Researcher: The target is tRNA (guanine-N(7)-)-methyltransferase from Defluviitalea.

Target sequence: MRLRKKKGVEELLTEFPNVITNANEYKGHWGELFLNNHPIHLEIGMGRGGFLTALSKKNPEVNYIGMERVATLVYDAVTRLGDYKPEHLKFIWNNAHNIEEIFAPSEIDRIYLNFSDPWPKQRHVKKRLTHRGFLEKYEEILKPQGEIHFKTDNEGLFLFSLEELKEKNWILKNITYDLHKDHNEDNVMTEYEKRFIAQGKKIFRLEAVSPKKQEAL

Starting minibinder: RRRRFSARQRRMLRMLLQRLQRLYDAYEEFAEDVDDGDEDAEERDREYEAMMEAIIAQIFAVMRQ

Co-folded model of the target and the binder:
């Protein structure tokens, strides 16, 4: 039995125009919400929204959706926007297990996984956002040739993710074991990442192309 | 354009959301360990629900200040 008491949090979050509290009602219709046909990029585990906020300022012709399960982080993300209220940036308070209820097949152009929880205990392996169960969901909602962009500070999670991606036939590219030293100029840094690099720690990154087959239509 | 919440309200709402999140996490951990047919589990569910409802009521009260 699962206890669900979401109404109070949703009522609070509804007060913020960049938060979408009825995300499942937009399945297959996110372009209508954005009022354009621009690519849609999804960050799962957006934290306080710093990564997508920076991207939204840099790329006004991309639609960004941030998903976060922790209500205080969504609250922090939307309050940090201040007067910046772009139409092409939305936040949702939801669990990554539900992405197929929120997004239609082939509705998302790119997924970002930044510094996701490693869940180091074996009994929690299915909670890792790169576990094969999640990869199947990502393949469903991504367009053919859609990508996952994954970066982490945890070597164990990175090695695990490589194996899961290979097992599910994702095409790996741009693999690095030290993102900062490799001088990736296209990388948009999170606030967490900036502090982590200042401590002299390594960041691992890859890009994975979905194995989803192109439809003949 | 209207302001939704004062600085004090925003701080209080954040604190209450934090407490509610800790309660959600505790409930999820409890639910993973529950055996089928455990009668104490139903009482624990009601206890968690009551605690969550109390925090939610406080959130509404702060929103109305």
């Amino acid at each position: 039995m699962r206890l669900r008491k979401k109404k109070g949090v949703e009522e609070l979050l509804t007060e913020f125009p960049n938060v979408i509290t009825n995300a499942n009602e937009y399945k297959g219709h996110w372009g209508e919400l954005f009022l354009n046909n621009h690519p849609i990029h999804l960050e799962i585990g957006m934290g306080r929204g710093g990564f997508l906020t920076a991207l939204s300022k840099k790329n006004p012709e991309v639609n960004y959706i941030g998903m976060e399960r922790v209500a205080t982080l969504v609250y922090d993300a939307v309050t940090r926007l201040g007067d910046y209220k772009p139409e092409h940036l939305k936040f949702i308070w939801n669990n990554a297990h539900n992405i197929e209820e929120i997004f239609a097949p082939s509705e998302i152009d790119r997924i970002y996984l930044n510094f996701s929880d490693p869940w180091p205990k074996q009994r929690h392996v299915k909670k890792r956002l790169t576990h094969r169960g999640f990869l199947e969901k990502y393949e469903e909602i991504l367009k053919p040739q859609g990508e996952i962009h994954f970066k982490t500070d945890n070597e164990g999670l990175f090695l695990f993710s490589l194996e899961e991606l290979k097992e599910k036939n994702w095409i790996l590219k741009n693999i690095t074991y030290d993102l900062h030293k490799d001088h990736n100029e296209d990388n948009v840094m999170t606030e967490y990442e900036k502090r982590f690099i200042a401590q002299g720690k390594k960041i691992f990154r890859l890009e994975a192309v979905s194995p989803k087959k192109q439809e003949a239509l | 354009r209207r302001r939704r919440f004062s600085a004090r309200q925003r701080r209080m709402l954040r604190m209450l959301l934090q407490r509610l999140q800790r309660l959600y996490d505790a409930y999820e951990e409890f639910a993973e360990d529950v055996d089928d047919g455990d009668e104490d589990a139903e009482e624990r569910d009601r206890e968690y629900e009551a605690m969550m409802e109390a925090i939610i009521a406080q959130i509404f009260a702060v929103m109305r200040q």

Modeller: Every structure and binding effect here is computed; none is measured.

Researcher: Does E32A/F60V cost the binder anything in binding?

Modeller: No, predicted binding holds about level. Binder Glu32 loses its salt bridge to target Lys127, and Val60 only grazes target Gly8 and Glu11, where Phe60 rested. New contacts with target Leu3 and Lys6 may compensate. The starting design remains the parent, the best so far, on which each trial builds.

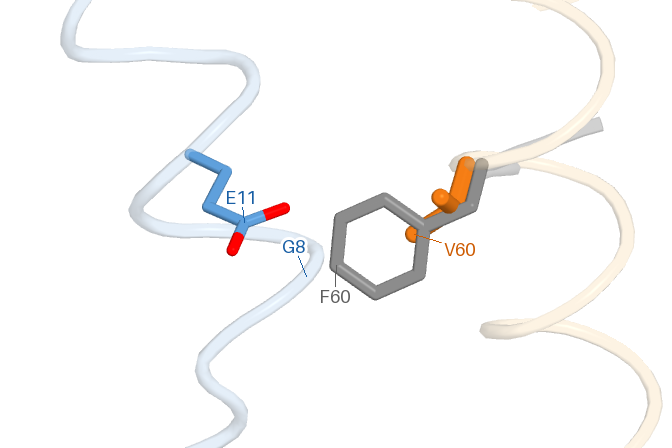
F60V beside target Gly8 and Glu11, with the old side chain gray, the new one orange and target residues blue. Here and below, any dashes link polar atoms that lie close in one sampled model; only those that persist from model to model count as bonds in the text.

Researcher: Is binding impaired by R10V/L17F?

Modeller: Yes, the prediction is worse, and the binder cannot be placed reliably. In the parent, binder Arg10 makes a backbone hydrogen bond to target Tyr75, while Leu17 nestles against target Val9, Leu12 and Tyr75. A rigid ring may crowd that hydrophobic patch, but either substitution could be responsible.

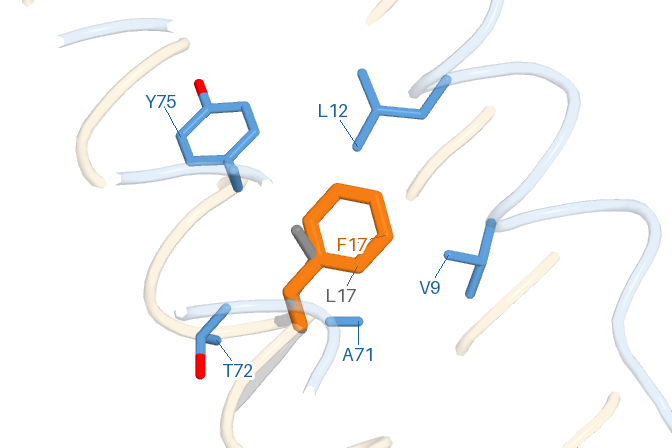
L17F laid onto the parent's pose, with target Val9, Leu12, Ala71, Thr72 and Tyr75.

Researcher: Verdict on Q21W?

Modeller: Detrimental, by prediction. Binder Gln21 lies against target Val70, and tryptophan reaches target Arg69 as well. Meanwhile binder Gln18 trades its packing against target Thr72 for a backbone hydrogen bond. The bulky indole may shift the helix, though the contacts don't clearly explain the loss.

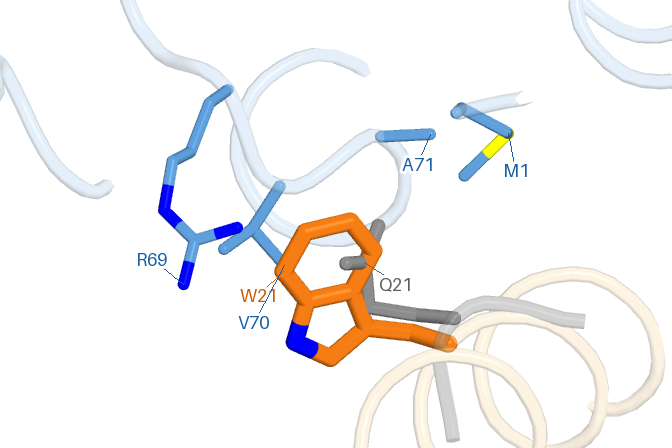
Q21W with target Met1, Arg69, Val70 and Ala71.

Researcher: Can you tell me whether L17Q/D25Q/I56T improves or worsens binding?

Modeller: It worsens predicted binding greatly, leaving no dependable pose. Binder Leu17 becomes polar where it faced a hydrophobic patch, Asp25 loses the charge that paired with target Arg69, and Ile56, which lay against target Lys5, shrinks. Burying an amide is a plausible penalty, but the three effects can't be separated.

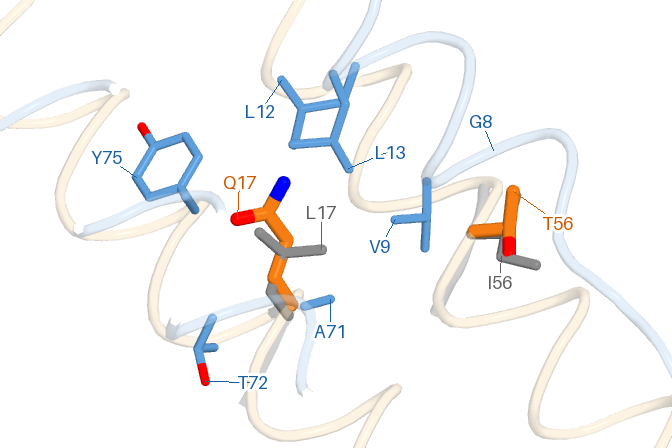
L17Q/I56T laid onto the parent's pose, with target Gly8, Val9, Leu12, Leu13, Ala71, Thr72 and Tyr75.

Researcher: Does R4K/R14V/Q18H cost us any binding?

Modeller: Yes, a great deal is predicted to go, and the placement becomes uncertain. Binder Arg4 has no lasting contact, but Gln18 touches target Thr72, and Arg14 lies against target Tyr75 and forms a salt bridge with Asp76. Valine removes possible repulsion from target Arg48, yet cannot make that bridge, which may be part of the cost.

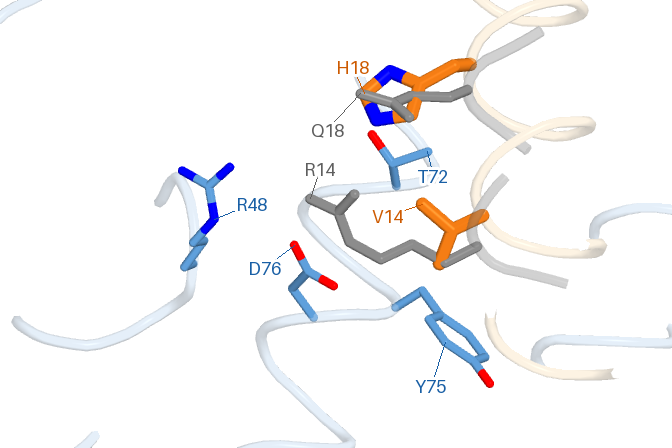
R14V/Q18H with target Arg48, Thr72, Tyr75 and Asp76.

Researcher: Is binding impaired by F5N/L13W?

Modeller: Yes, severely in the prediction, with no trustworthy pose. Phe5, in the binder's opening loop, covers target Leu12, Glu15 and Phe16, while binder Leu13 meets target Leu12 and Tyr75. Asparagine offers little nonpolar surface and tryptophan needs much more room, so both could disturb this cluster.

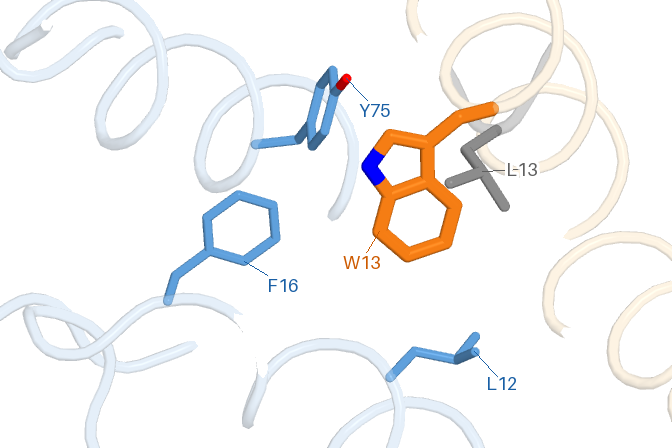
L13W with target Leu12, Phe16 and Tyr75.

Researcher: Verdict on R14E/Y24E/M63Y?

Modeller: Strongly detrimental, as modelled, and no binding mode is convincing. At binder position 14, a negative charge replaces the partner of target Asp76. The binder also gives up Tyr24, which touches target Trp93 and hydrogen-bonds to the backbone of target Lys5. On the second helix, a stiff ring replaces flexible Met63 against target Leu12. Any of these could contribute.

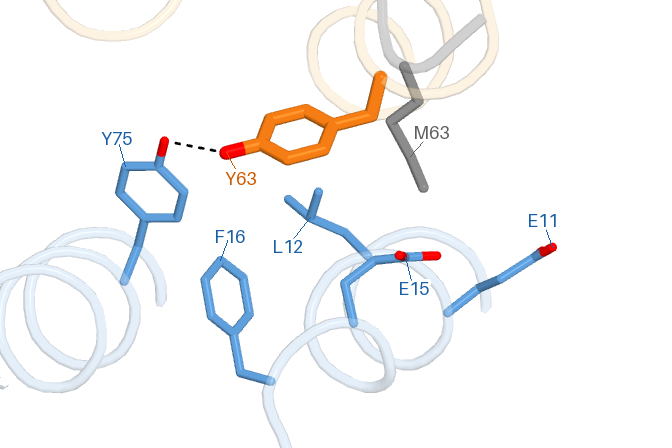
M63Y with target Glu11, Leu12, Glu15, Phe16 and Tyr75.

Researcher: Can you tell me whether R10M improves or worsens binding?

Modeller: It improves predicted binding. Binder Met10, on the first helix, keeps the backbone hydrogen bond to target Tyr75 and adds packing against target Phe16, Tyr75 and Thr79. A flexible, uncharged side chain probably suits this largely nonpolar surface better than arginine does. This design becomes the parent.

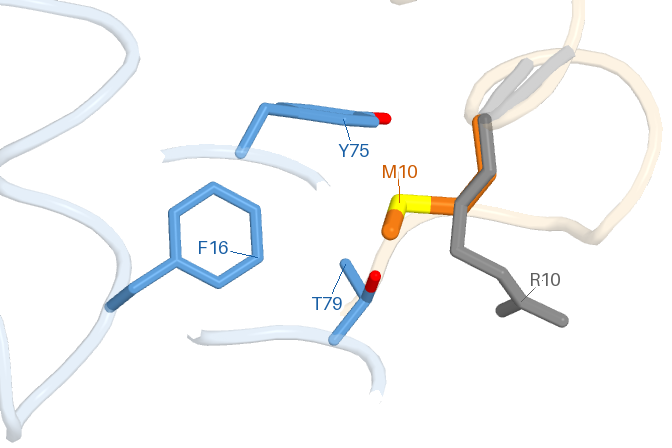
R10M with target Phe16, Tyr75 and Thr79.

Researcher: Does Y48F cost us anything?

Modeller: No, binding is expected to hold. Neither ring at position 48, on the binder's second helix, makes lasting contact with the target, so the hydroxyl seems dispensable. Binder Arg3 picks up packing against target Glu15, without a clear benefit. The parent stays.

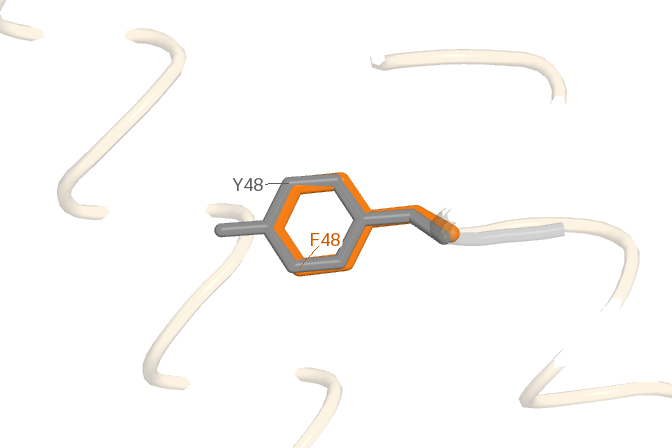
Y48F, with no target residue near enough to be drawn.

Researcher: Is binding impaired by F5I?

Modeller: Yes, predicted binding falls sharply. Binder Ile5 still touches target Glu15 but misses Leu12 and Phe16. Binder Leu13 also loses target Tyr75, Ile59 loses target Leu12, and Arg3 loses its backbone hydrogen bond to target Glu15. New contacts with target Arg2 and His124 don't make up for that. Isoleucine is hydrophobic too, so the ring's reach and shape seem to matter.

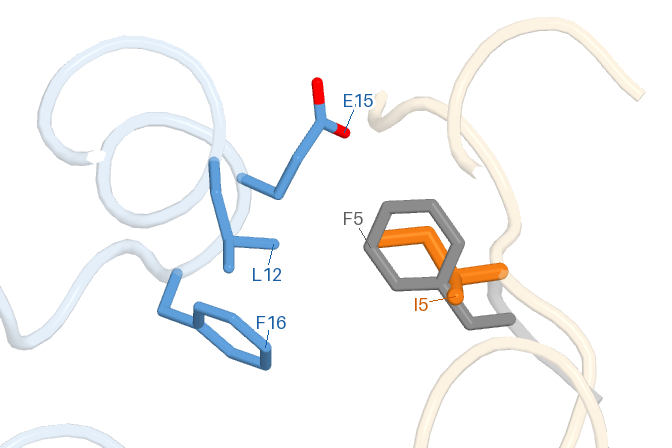
F5I with target Leu12, Glu15 and Phe16.

Researcher: Verdict on A31E/I56T?

Modeller: Beneficial, by prediction. Binder Ala31 had no lasting contact, and Glu31 just brushes target Met1. Binder Ile56 skimmed target Lys5 and Gly8, while Thr56 skims only Gly8. Such light contacts explain little. The gain may come from elsewhere: binder Gln21 and Tyr24 form hydrogen bonds to the backbones of target Ala71 and Lys5, respectively. Both substitutions enter the parent.

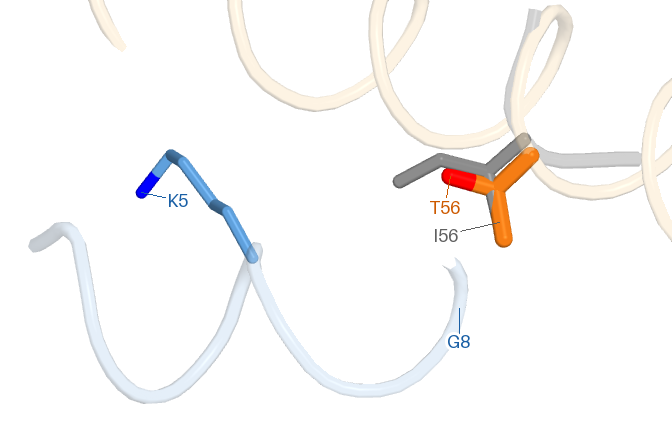
I56T with target Lys5 and Gly8.

Researcher: Can you tell me whether Y24Q/M52L/T56S improves or worsens binding?

Modeller: Neither; the prediction looks neutral. Binder Gln24 gives up tyrosine's packing against target Lys5, Val9 and Trp93, and its hydrogen bond moves from the backbone of target Lys5 to that of Arg4. Binder Leu52 touches target Lys6 instead of Lys5, and Ser56 hydrogen-bonds to the backbone of target Gly8. Gains and losses may cancel, and the parent is unchanged.

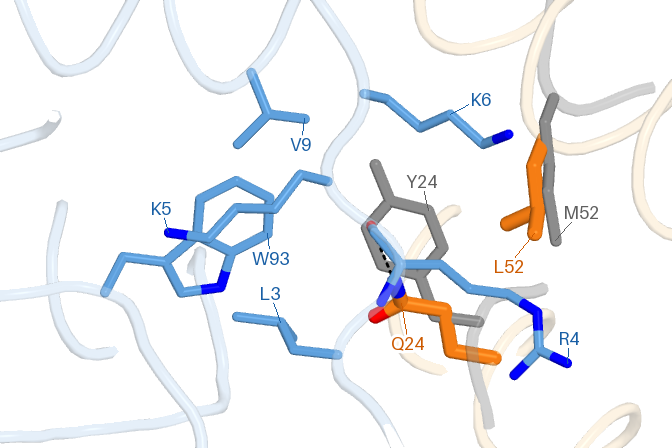
Y24Q/M52L with target Leu3, Arg4, Lys5, Lys6, Val9 and Trp93.

Researcher: Does L13F/E32D/F60Q cost us any binding?

Modeller: Yes, the predicted loss is large. Binder Asp32 keeps the salt bridge to target Lys127, but Gln60 only grazes target Gly8 and Leu12, where Phe60 rested against Gly8 and Glu11. Binder Phe13 keeps leucine's contacts and adds target Leu13 and Phe16. However, binder Phe5 loses target Leu12 and Leu17 loses target Val9, suggesting that the larger ring displaces its neighbours.

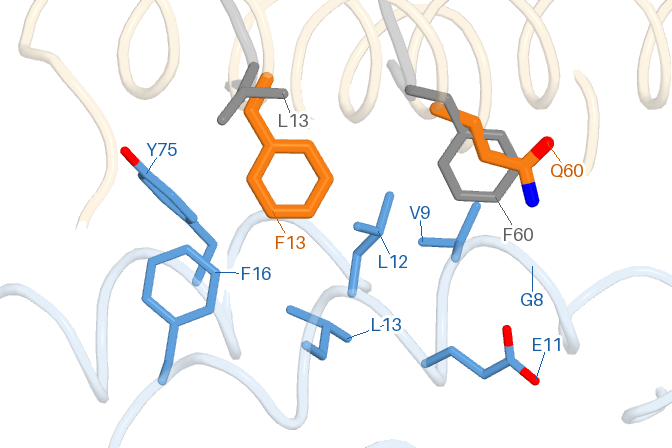
L13F/F60Q with target Gly8, Val9, Glu11, Leu12, Leu13, Phe16 and Tyr75.

Researcher: Is binding impaired by E28D/M52Q?

Modeller: Yes, it is predicted to weaken. Neither acid at binder position 28 holds a steady contact. Binder Met52 lay against target Lys5, whereas Gln52 touches target Leu3 and hydrogen-bonds to the backbone of Arg4. Other binder residues gather around target Leu3, while Tyr24 loses target Val9 and Gln21 loses its bond to target Ala71. That may be a poor exchange, and the parent stays.

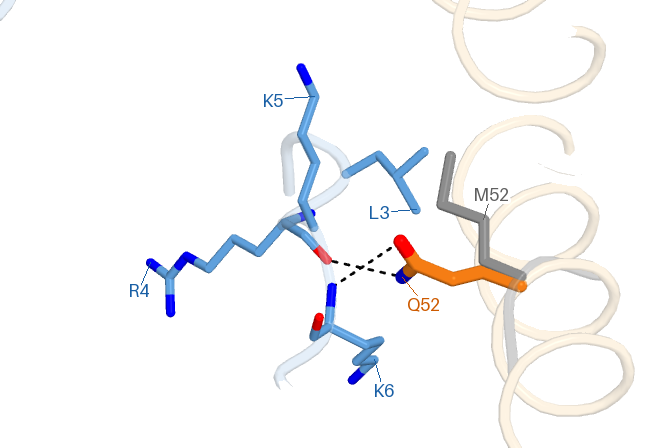
M52Q with target Leu3, Arg4, Lys5 and Lys6.

Researcher: Verdict on E32D/T56S/F60Q?

Modeller: Beneficial, as computed. Binder Asp32 keeps the bridge to target Lys127 and adds a hydrogen bond to target His124. Binder Ser56 bonds to the backbone of target Gly8, which threonine only skimmed. Binder Gln60 retains phenylalanine's packing against target Gly8 and Glu11, and also hydrogen-bonds to Glu11. Binder Arg14 and Leu17 gain contacts with target Thr72, though Phe5 loses target Phe16.

All three substitutions enter the parent, with none individually credited. E32D and F60Q also accompanied L13F, so suspicion for that loss falls on Phe13, although that trial lacked Ser56 too.

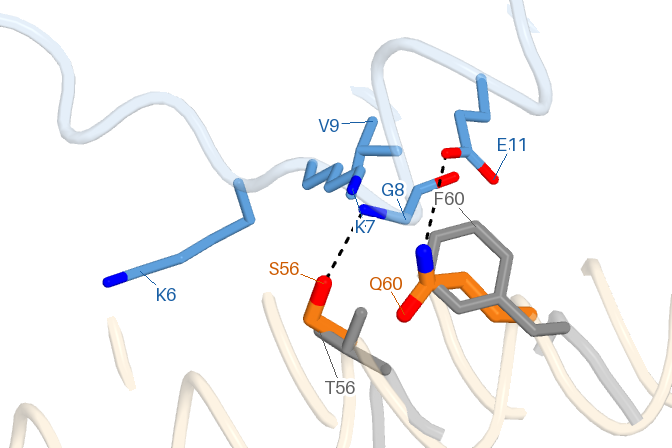
T56S/F60Q with target Lys6, Lys7, Gly8, Val9 and Glu11.

Researcher: Can you tell me whether L13E/E31Y improves or worsens binding?

Modeller: It worsens the prediction greatly, and the pose becomes unreliable. Binder Glu31 only brushes target Met1, whereas binder Leu13 sits against target Leu12 and Tyr75. Putting a charge into that hydrophobic contact is the likelier cause, though it isn't isolated.

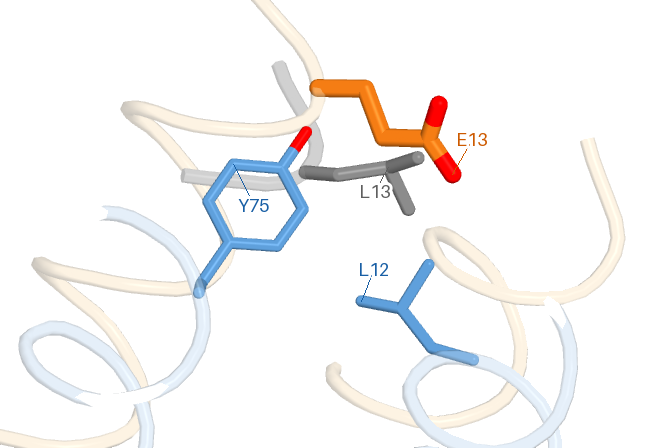
L13E laid onto the parent's pose, with target Leu12 and Tyr75.

Researcher: Does Y24Q cost us anything?

Modeller: No, predicted binding is about the same. In this parent, binder Tyr24 lies against target Arg4 and hydrogen-bonds to its backbone. Glutamine makes only glancing contact with target Met1, Arg2 and Arg4, and binder Glu28 loses a salt bridge to target Lys127. The contacts don't explain why this costs so little. The parent stays.

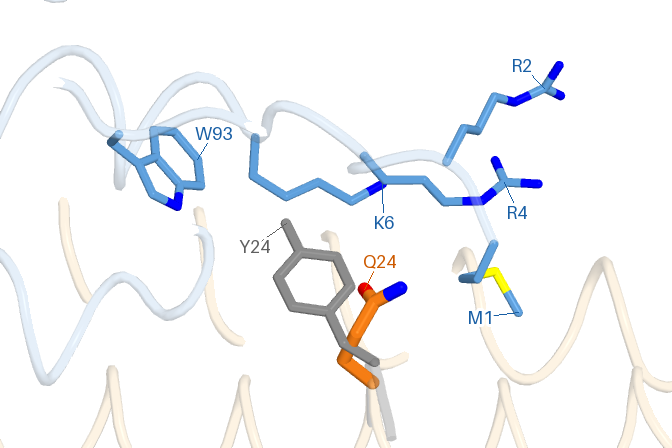
Y24Q with target Met1, Arg2, Arg4, Lys6 and Trp93.

Researcher: Which design is best overall?

Modeller: The one carrying R10M/A31E/E32D/I56S/F60Q. It is predicted to bind far better than the starting design, with a confidently modelled interface.

Its sequence: RRRRFSARQMRMLRMLLQRLQRLYDAYEEFEDDVDDGDEDAEERDREYEAMMEAISAQIQAVMRQ

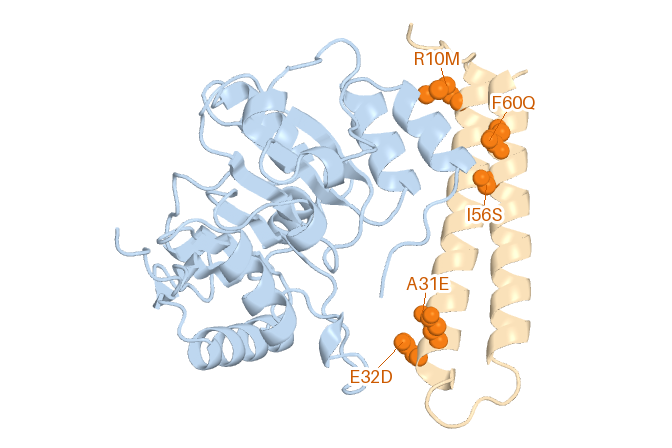
The whole final complex, with the target pale blue, the binder pale orange and side chains that differ from the start as orange spheres.

Researcher: What does this target want from a binder?

Modeller: The predictions favor a closely fitted hydrophobic core against target Val9, Leu12, Phe16 and Tyr75. On the binder, that means an aromatic ring at position 5, methionine at 10, and leucines at 13 and 17. The evidence is firmest for Phe5 and Met10, where substitutions were made alone. Every trial that made position 13 or 17 bulkier or polar fared worse, though always with other changes.

Around that core, the predictions favor polar partners: binder Arg14 for target Asp76, Asp32 for target His124 and Lys127, a small hydroxyl at 56 for the backbone of target Gly8, and Gln60 for target Glu11. These preferences rest on combined substitutions. Binder position 24 tolerates glutamine, and 48 tolerates phenylalanine.

They argue against isoleucine at binder position 5, tryptophan at 21, and probably charge or extra bulk in the core. A side chain that touches more of the target can still lower predicted binding, so check what its neighbours lose.